# Fitting a minibinder to the molybdopterin synthase sulfur carrier subunit

The surface this binder covers is a stretch of β-sheet bearing phenylalanine and leucine side chains, bordered by charged residues, a short helical segment and a glycine-rich tail. It belongs to the molybdopterin synthase sulfur carrier subunit from the TACK group of archaea.

Target sequence: MKVEVRAFATLSNLVGGGFLEVELPEGSTVGDLLADLARRLGRPFREAVMEEDGHLSKYVKVFVSGRDIDFLSGLDTTLKDGDEVALLPLAGGG

Starting minibinder, 64 residues: SSEKEIIYGLAEIIFTKLAGFSIADRKKVLRRLQEVLAKTENPDNKELLEDLIPYVKQKIKEAQ

Structure prediction before any mutation:
């Protein structure tokens, strides 16, 4: 299946100009997508979106086709073909 | 900072509610982003607004 990843602001530079199409096995989750992106894009991406324990950074919001994953199953939220995944940085303090 | 709170509030609206908005209401969101961009002196806020504005323009175009 294919999903569209759109990243904003400081995250856009880490995701090849802010937009990327990703092919994943059917049944993949948001967590699977982020792990795939971390593998492809490397440490700067992984450190921007993930905590050391594997949880999502509190400084990143993730939306799947217009729905905040915090109101779904978080990183376990299942993706579907054609989903748009938005990665938005929440600037912490300075 | 209240400017960041305004921008992130608009972003949440964009990513959770914009798909249900009329074209006219989507344009109101766009105008608000442009107004904040015109006033901001914070380069991080500017960068985020400069990415959000084309995204909303695309969502307006898709609804036409």
């Amino acid at each position: 299946m294919k999903v569209e990843v759109r990243a904003f602001a400081t995250l856009s530079n880490l995701v090849g100009g802010g937009f990327l199409e990703v092919e994943l096995p059917e049944g993949s989750t948001v967590g699977d997508l982020l792990a795939d992106l971390a593998r492809r894009l490397g440490r700067p991406f992984r450190e921007a979106v993930m905590e050391e324990d594997g949880h999502l950074s509190k400084y990143v919001k993730v939306f799947v086709s217009g729905r905040d994953i915090d109101f779904l199953s978080g990183l376990d939220t299942t993706l579907k073909d054609g989903d748009e995944v938005a990665l938005l940085p929440l600037a912490g303090g300075g | 900072s209240s400017e960041k709170e305004i921008i992130y509030g608009l972003a949440e609206i964009i990513f959770t509610k914009l798909a249900g908005f009329s074209i006219a209401d989507r344009k109101k969101v766009l105008r608000r982003l442009q107004e904040v961009l015109a006033k901001t002196e914070n380069p991080d806020n500017k960068e985020l607004l400069e990415d959000l504005i084309p995204y909303v323009k695309q969502k307006i175009k898709e609804a036409q």

All structures and changes in binding described here are computed by a model, not measured. Mutations always refer to the binder, and each design is made from, and compared with, the best design so far.

## Design 1

What does F15Y+T16Y, in helix 1, do to binding?

Prediction: Predicted affinity decreases. Position 15 gains a hydroxyl and position 16 a bulky ring. Neither this design nor the starting one can be placed reliably on the target, so contacts cannot explain the result.

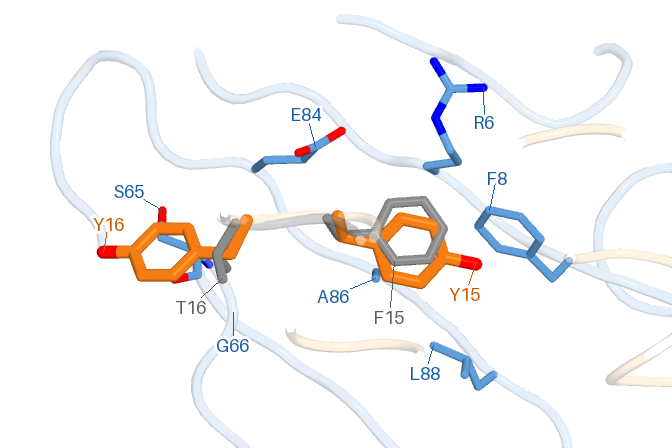
F15Y+T16Y near target Phe8, Ala86 and Leu88, with the old binder laid onto the new pose, old side chains in gray, new ones in orange and target residues in blue. These views use one predicted model apiece and draw its polar contacts as dashes; some don't hold up in repeat predictions, and the text doesn't count them.

## Design 2

How does F15Q+L48F fare?

Prediction: It is predicted to bind worse. Helix 1 trades a ring for a polar amide while helix 3 gains a ring. The binding mode remains uncertain, and neither mutation can be blamed alone.

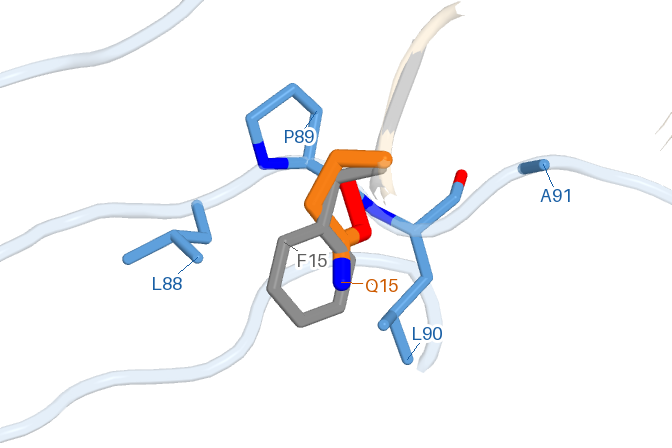
F15Q near target Leu88, Pro89 and Leu90, with the old binder laid onto the new pose.

## Design 3

What follows from Y8H+F15Y+Q58G?

Prediction: Predicted affinity falls. Both helix 1 positions become more polar, and glycine may loosen helix 3. F15Y has now appeared in two losing designs, but always in company and without a dependable structure.

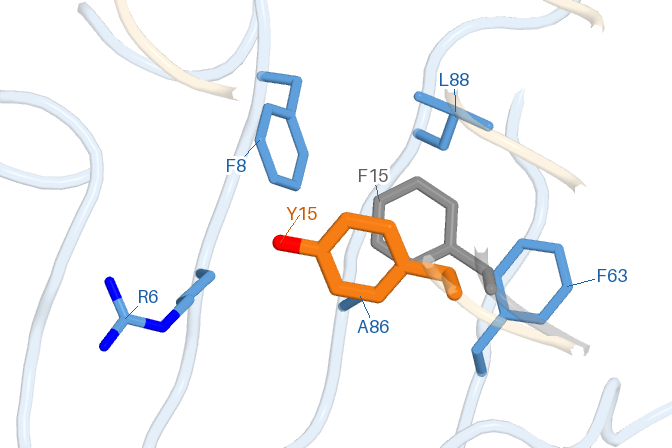
F15Y beside target Phe8, Phe63 and Leu88.

## Design 4

Does Y55I, in helix 3, make a difference?

Prediction: The design is predicted to bind worse. This lone mutation suggests that tyrosine's ring or hydroxyl offers something isoleucine lacks, though there are no trustworthy contacts to show what.

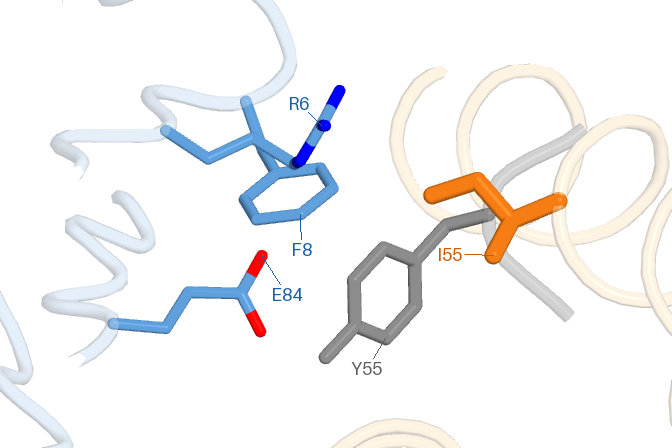
Y55I beside target Arg6, Phe8 and Glu84.

## Design 5

What happens with K4E+Y8M+T16A?

Prediction: Predicted affinity stays about the same. Reversing a charge, replacing a ring and trimming a threonine, all in helix 1, leave the binder's placement unresolved.

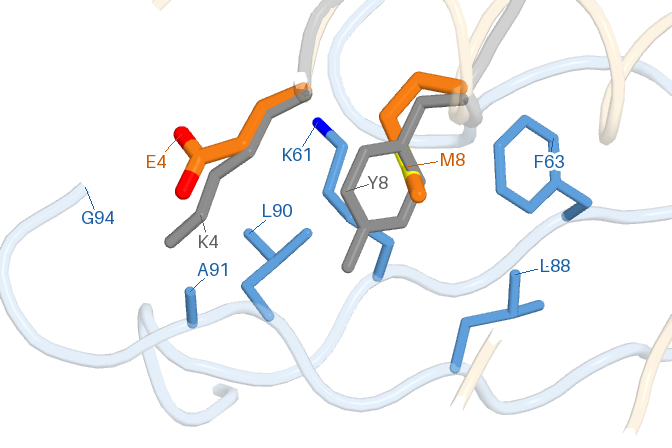
Y8M and K4E near target Leu88, Leu90 and Ala91, with the old binder laid onto the new pose.

## Design 6

What is the effect of L48Q?

Prediction: Predicted affinity decreases. Glutamine is close to leucine in size but polar, so this helix 3 position may need a nonpolar side chain. The modelled complex is too uncertain to say more.

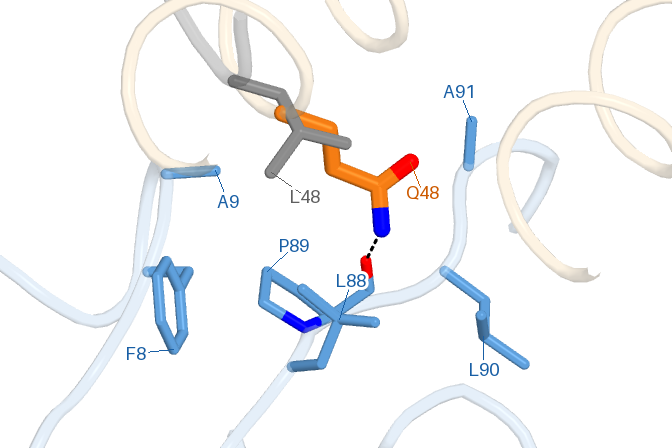
L48Q among target Phe8, Ala9, Pro89 and Ala91.

## Design 7

How does K4E fare on its own?

Prediction: Predicted affinity is essentially unchanged. The binder's Glu4 now rests against target Ala91, but that brings no clear benefit. The starting sequence remains the best design so far.

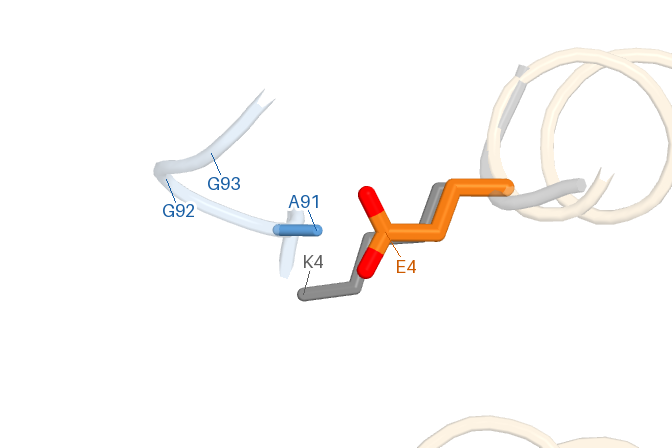
K4E beside target Ala91, Gly92 and Gly93.

## Design 8

What does A11M+E12H do in the middle of helix 1?

Prediction: Predicted affinity rises, and both mutations are carried forward. Where the starting binder had no settled placement, Met11 now lies against target Leu88, and His12 against target Phe63 and Asp68.

Methionine can reach nonpolar surface that alanine cannot. Histidine offers a ring to the target's phenylalanine and removes a negative charge beside its aspartate. Either mutation could account for the gain.

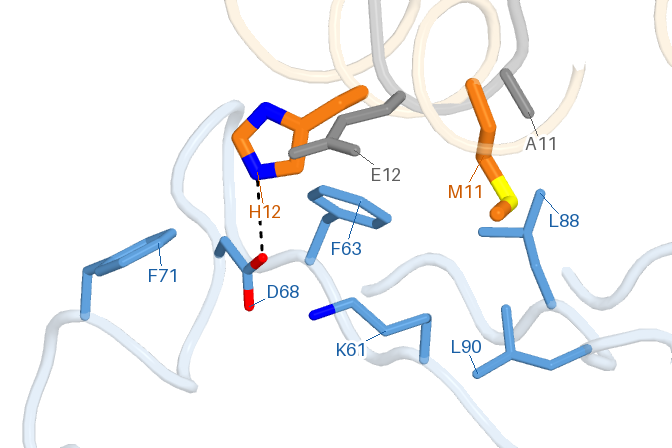
E12H and A11M with target Phe63, Asp68 and Leu88.

## Design 9

How does Y8N, a turn earlier in helix 1, affect binding?

Prediction: Predicted affinity increases sharply, making this the best design so far. Like the tyrosine, the binder's Asn8 touches target Leu90 and hydrogen-bonds to the backbone of target Ala91, but it also nestles against that alanine. Elsewhere, binder Lys4 gains contact with target Gly92, binder Ile7 with target Ala91, and binder Met11 with target Lys61.

The smaller side chain probably lets the helix and the target's tail draw closer while preserving the hydrogen bond.

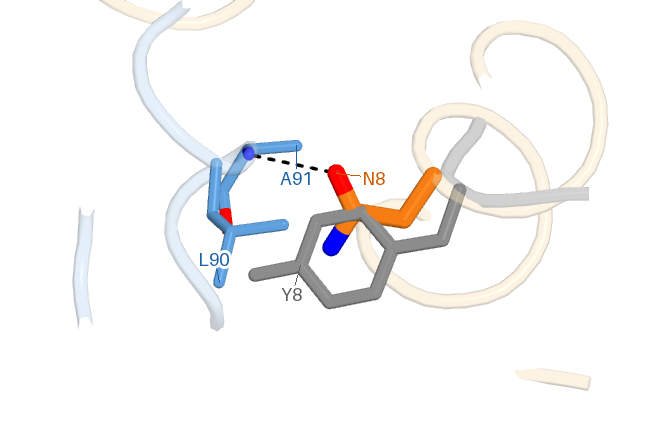
Y8N beside target Leu90 and Ala91.

## Design 10

What comes of F15R?

Prediction: The design is predicted to bind far worse. The binder's Phe15 sits among target Phe8, Phe63, Ala86 and Leu88, and with arginine there the model no longer finds a convincing placement. The likely cause is the cost of burying a charge on this hydrophobic patch of sheet.

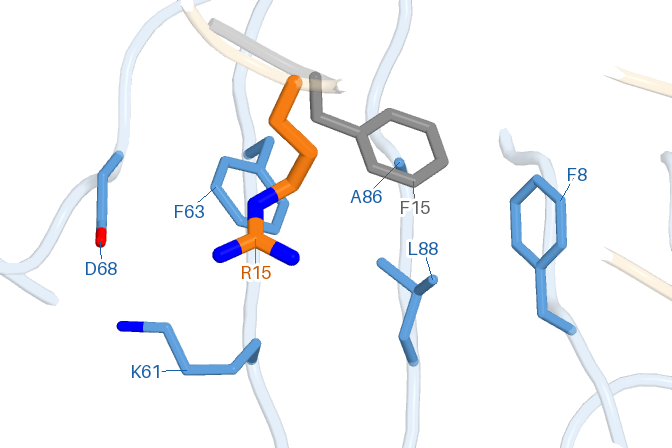
F15R laid onto the earlier design's pose, near target Phe8, Phe63, Ala86 and Leu88.

## Design 11

What is the result of F15M+D44L+Q58E?

Prediction: The design is predicted to bind better, and all three mutations are kept. The binder's Met15 retains target Phe8, Phe63 and Leu88 as partners but gives up Ala86. In helix 3, where neither old residue had a lasting contact, Leu44 grazes target Thr10 and Glu58 forms a salt bridge with target Arg6. Binder His12 also gains a hydrogen bond to target Asp68, while binder Met11 loses touch with target Phe63.

Flexible methionine seems to cover the patch adequately, and the charge pair is a plausible source of the gain, but no mutation is isolated here.

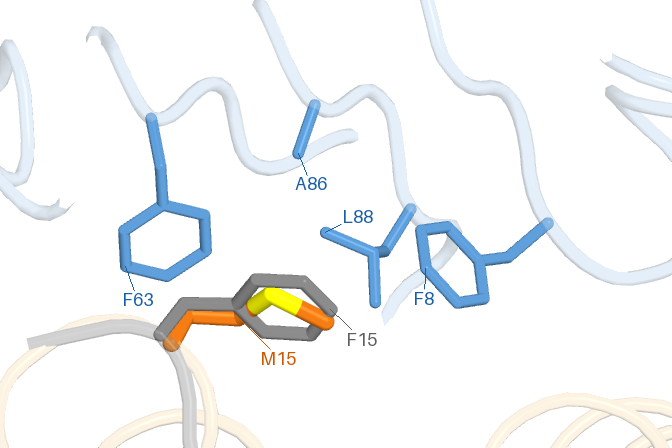
F15M among target Phe8, Phe63, Ala86 and Leu88.

## Design 12

Does K4A+N42H shift binding?

Prediction: Predicted affinity holds roughly level, and the mutations are not kept. The binder's Ala4 still meets target Ala91 and Gly92 but lacks lysine's contact with Gly93. In the binder's loop, Asn42 only brushes the tail, whereas His42 leans on target Gly93 and hydrogen-bonds to its backbone. The effects may cancel, or both may be small.

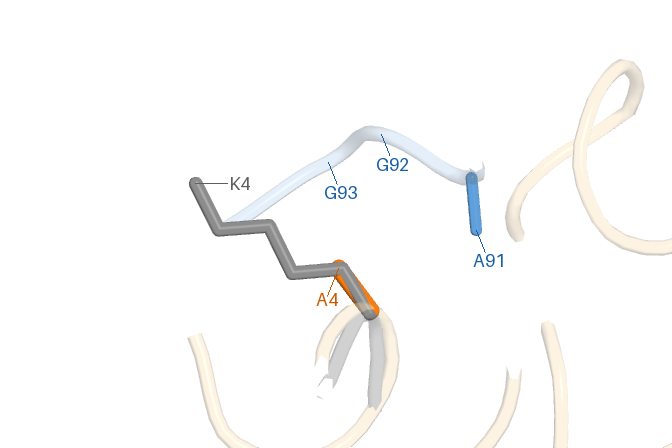
K4A beside target Ala91, Gly92 and Gly93.

## Design 13

What does K4A do alone?

Prediction: There is little change in predicted affinity. Again the contact with target Gly93 goes while those with Ala91 and Gly92 stay. Lysine's length and charge appear to matter little beside this uncharged stretch.

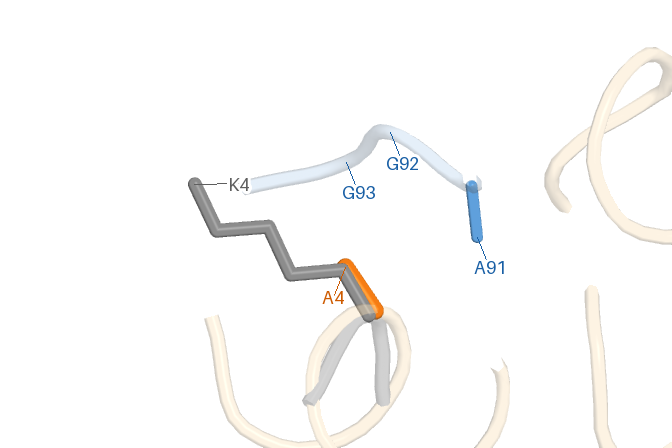
K4A with target Ala91, Gly92 and Gly93.

## Design 14

How does E47S, in helix 3, fare?

Prediction: It is predicted to bind about as well. The binder's Glu47 touches target Ala9 and Thr10 and hydrogen-bonds to target Asn13, while serine reaches only Ala9. That bond may be worth little because water can satisfy the same groups.

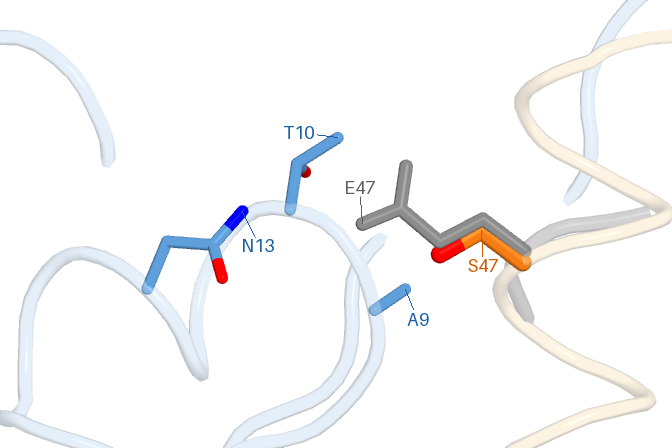
E47S near target Ala9, Thr10 and Asn13.

## Design 15

What happens with M15V?

Prediction: Predicted affinity falls steeply. The binder's Met15 spans target Phe8, Phe63 and Leu88, but the valine design cannot be docked with confidence. Being nonpolar is apparently not enough: short, β-branched valine probably fails to reach across the patch, and it also suits a helix less well.

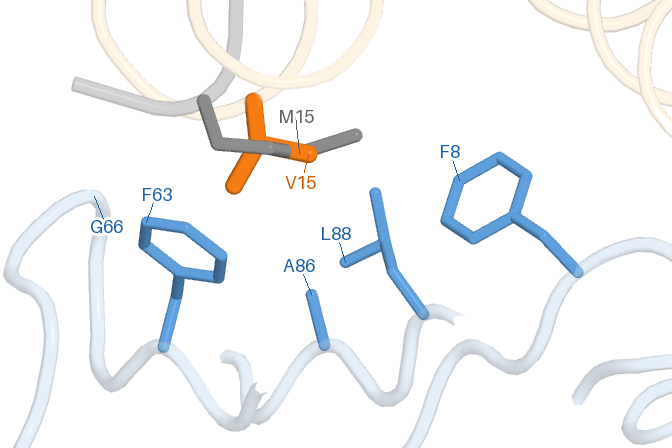
M15V near target Phe8, Phe63 and Leu88.

## Design 16

What is the effect of N42H by itself?

Prediction: Predicted affinity hardly moves. In place of asparagine's glancing contacts, the binder's His42 lies against target Gly92 and hydrogen-bonds to the backbone of Gly93. A glycine tail is usually mobile, so holding its far end may cost about as much as it returns.

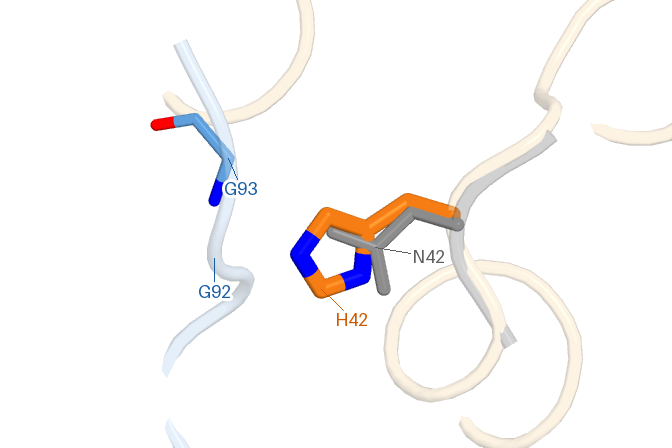
N42H beside target Gly92 and Gly93.

## Design 17

Which way does T16I+E47D move binding?

Prediction: Predicted affinity decreases. The binder's Ile16 touches target Phe63 as threonine does, and binder Met11 regains contact with that ring. The shorter Asp47 keeps target Ala9 but loses Thr10 and the hydrogen bond to Asn13.

E47S sheds the same contacts without harm, so their loss does not explain the result. Isoleucine's bulk or aspartate's weaker helix preference might contribute.

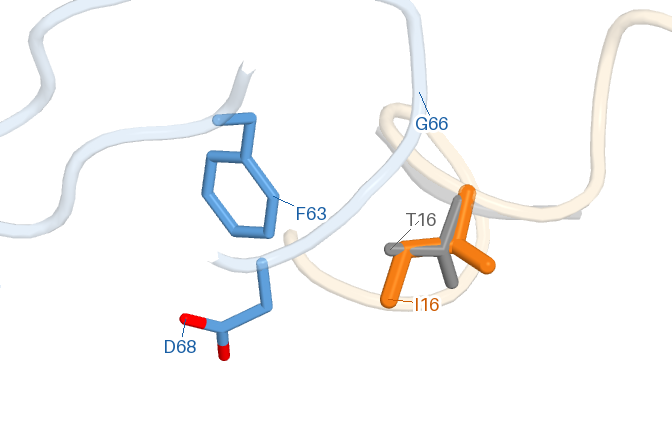
T16I near target Phe63, Gly66 and Asp68.

## Design 18

What follows from N45D+Y55W in helix 3?

Prediction: The design is predicted to bind worse. Both positions keep their partners: Asp45 meets target Ala91 and hydrogen-bonds to the Gly92 backbone, and Trp55 lies against target Arg6 and Phe8. However, binder Leu48 parts from target Ala91, and binder Glu58 loses its salt bridge to target Arg6, though binder His12 adds contact with target Asp68.

The larger ring may disturb the salt bridge, or the new charge may sit poorly by the tail. This design cannot separate the two.

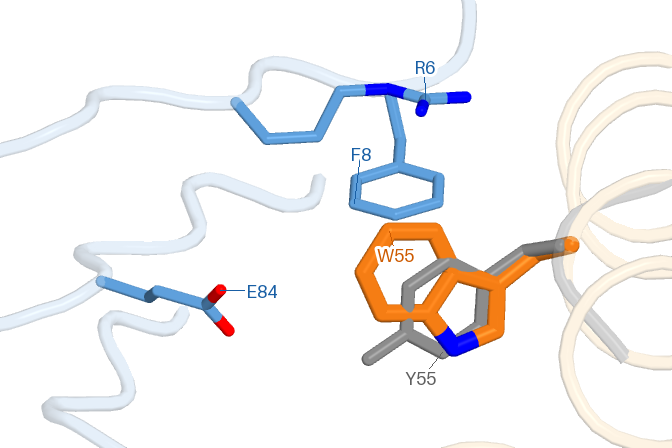
Y55W beside target Arg6, Phe8 and Glu84.

## Design 19

What does the combination K4A+N42H+E47S do?

Prediction: Predicted affinity remains about the same. The binder's Ala4 keeps only target Ala91, its Ser47 keeps only target Ala9, and its His42 settles against target Gly92. New contacts join binder Ser1 to target Gly93 and binder Leu44 to target Pro89. These individually neutral mutations seem merely to rearrange the rim of the interface.

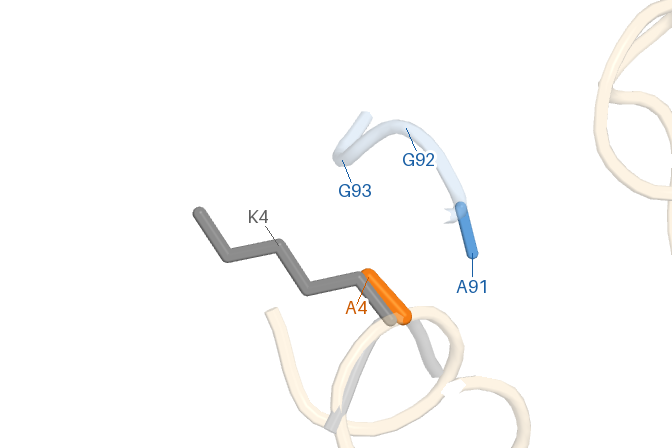
K4A near target Ala91, Gly92 and Gly93.

## The best design overall

Design 11, carrying Y8N+A11M+E12H+F15M+D44L+Q58E, is the best overall. It is predicted to bind far better than the starting design, and its interface is modelled with confidence.

Final sequence: SSEKEIINGLMHIIMTKLAGFSIADRKKVLRRLQEVLAKTENPLNKELLEDLIPYVKEKIKEAQ

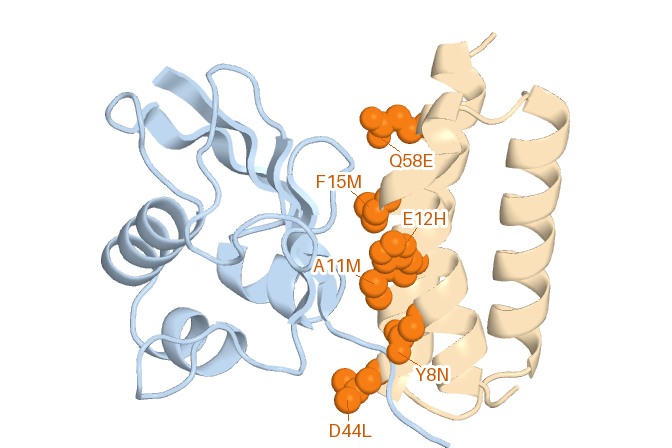
The whole final complex, with the target in pale blue, the binder in pale orange and side chains that differ from the start as orange spheres.

## What this target wants from a binder

The predictions favor a long or aromatic nonpolar side chain at binder position 15, methionine or phenylalanine, over target Phe8, Phe63 and Leu88. The binder's Met11, Thr16, Leu52 and Tyr55 extend that cover across the sheet.

Along the target's tail, they favor a close fit with hydrogen bonds to the backbone. A compact asparagine at binder position 8 gives the clearest gain from a single mutation, and binder Ile7, Asn45 and Leu48 join it around target Ala91.

At the edges, the favored design pairs binder His12 with target Asp68 and binder Glu58 with target Arg6, although neither mutation is tested alone. Binder Asp51, never varied, hydrogen-bonds to the backbone of target Ala9. Binder positions 4, 42 and 47 tolerate the single mutations tried but gain nothing from them.

Above all, the predictions argue against a charged or short, branched residue at binder position 15, as arginine and valine illustrate. They also disfavor the pairs T16I+E47D and N45D+Y55W and, on less certain structures, glutamine at position 48 and isoleucine at position 55.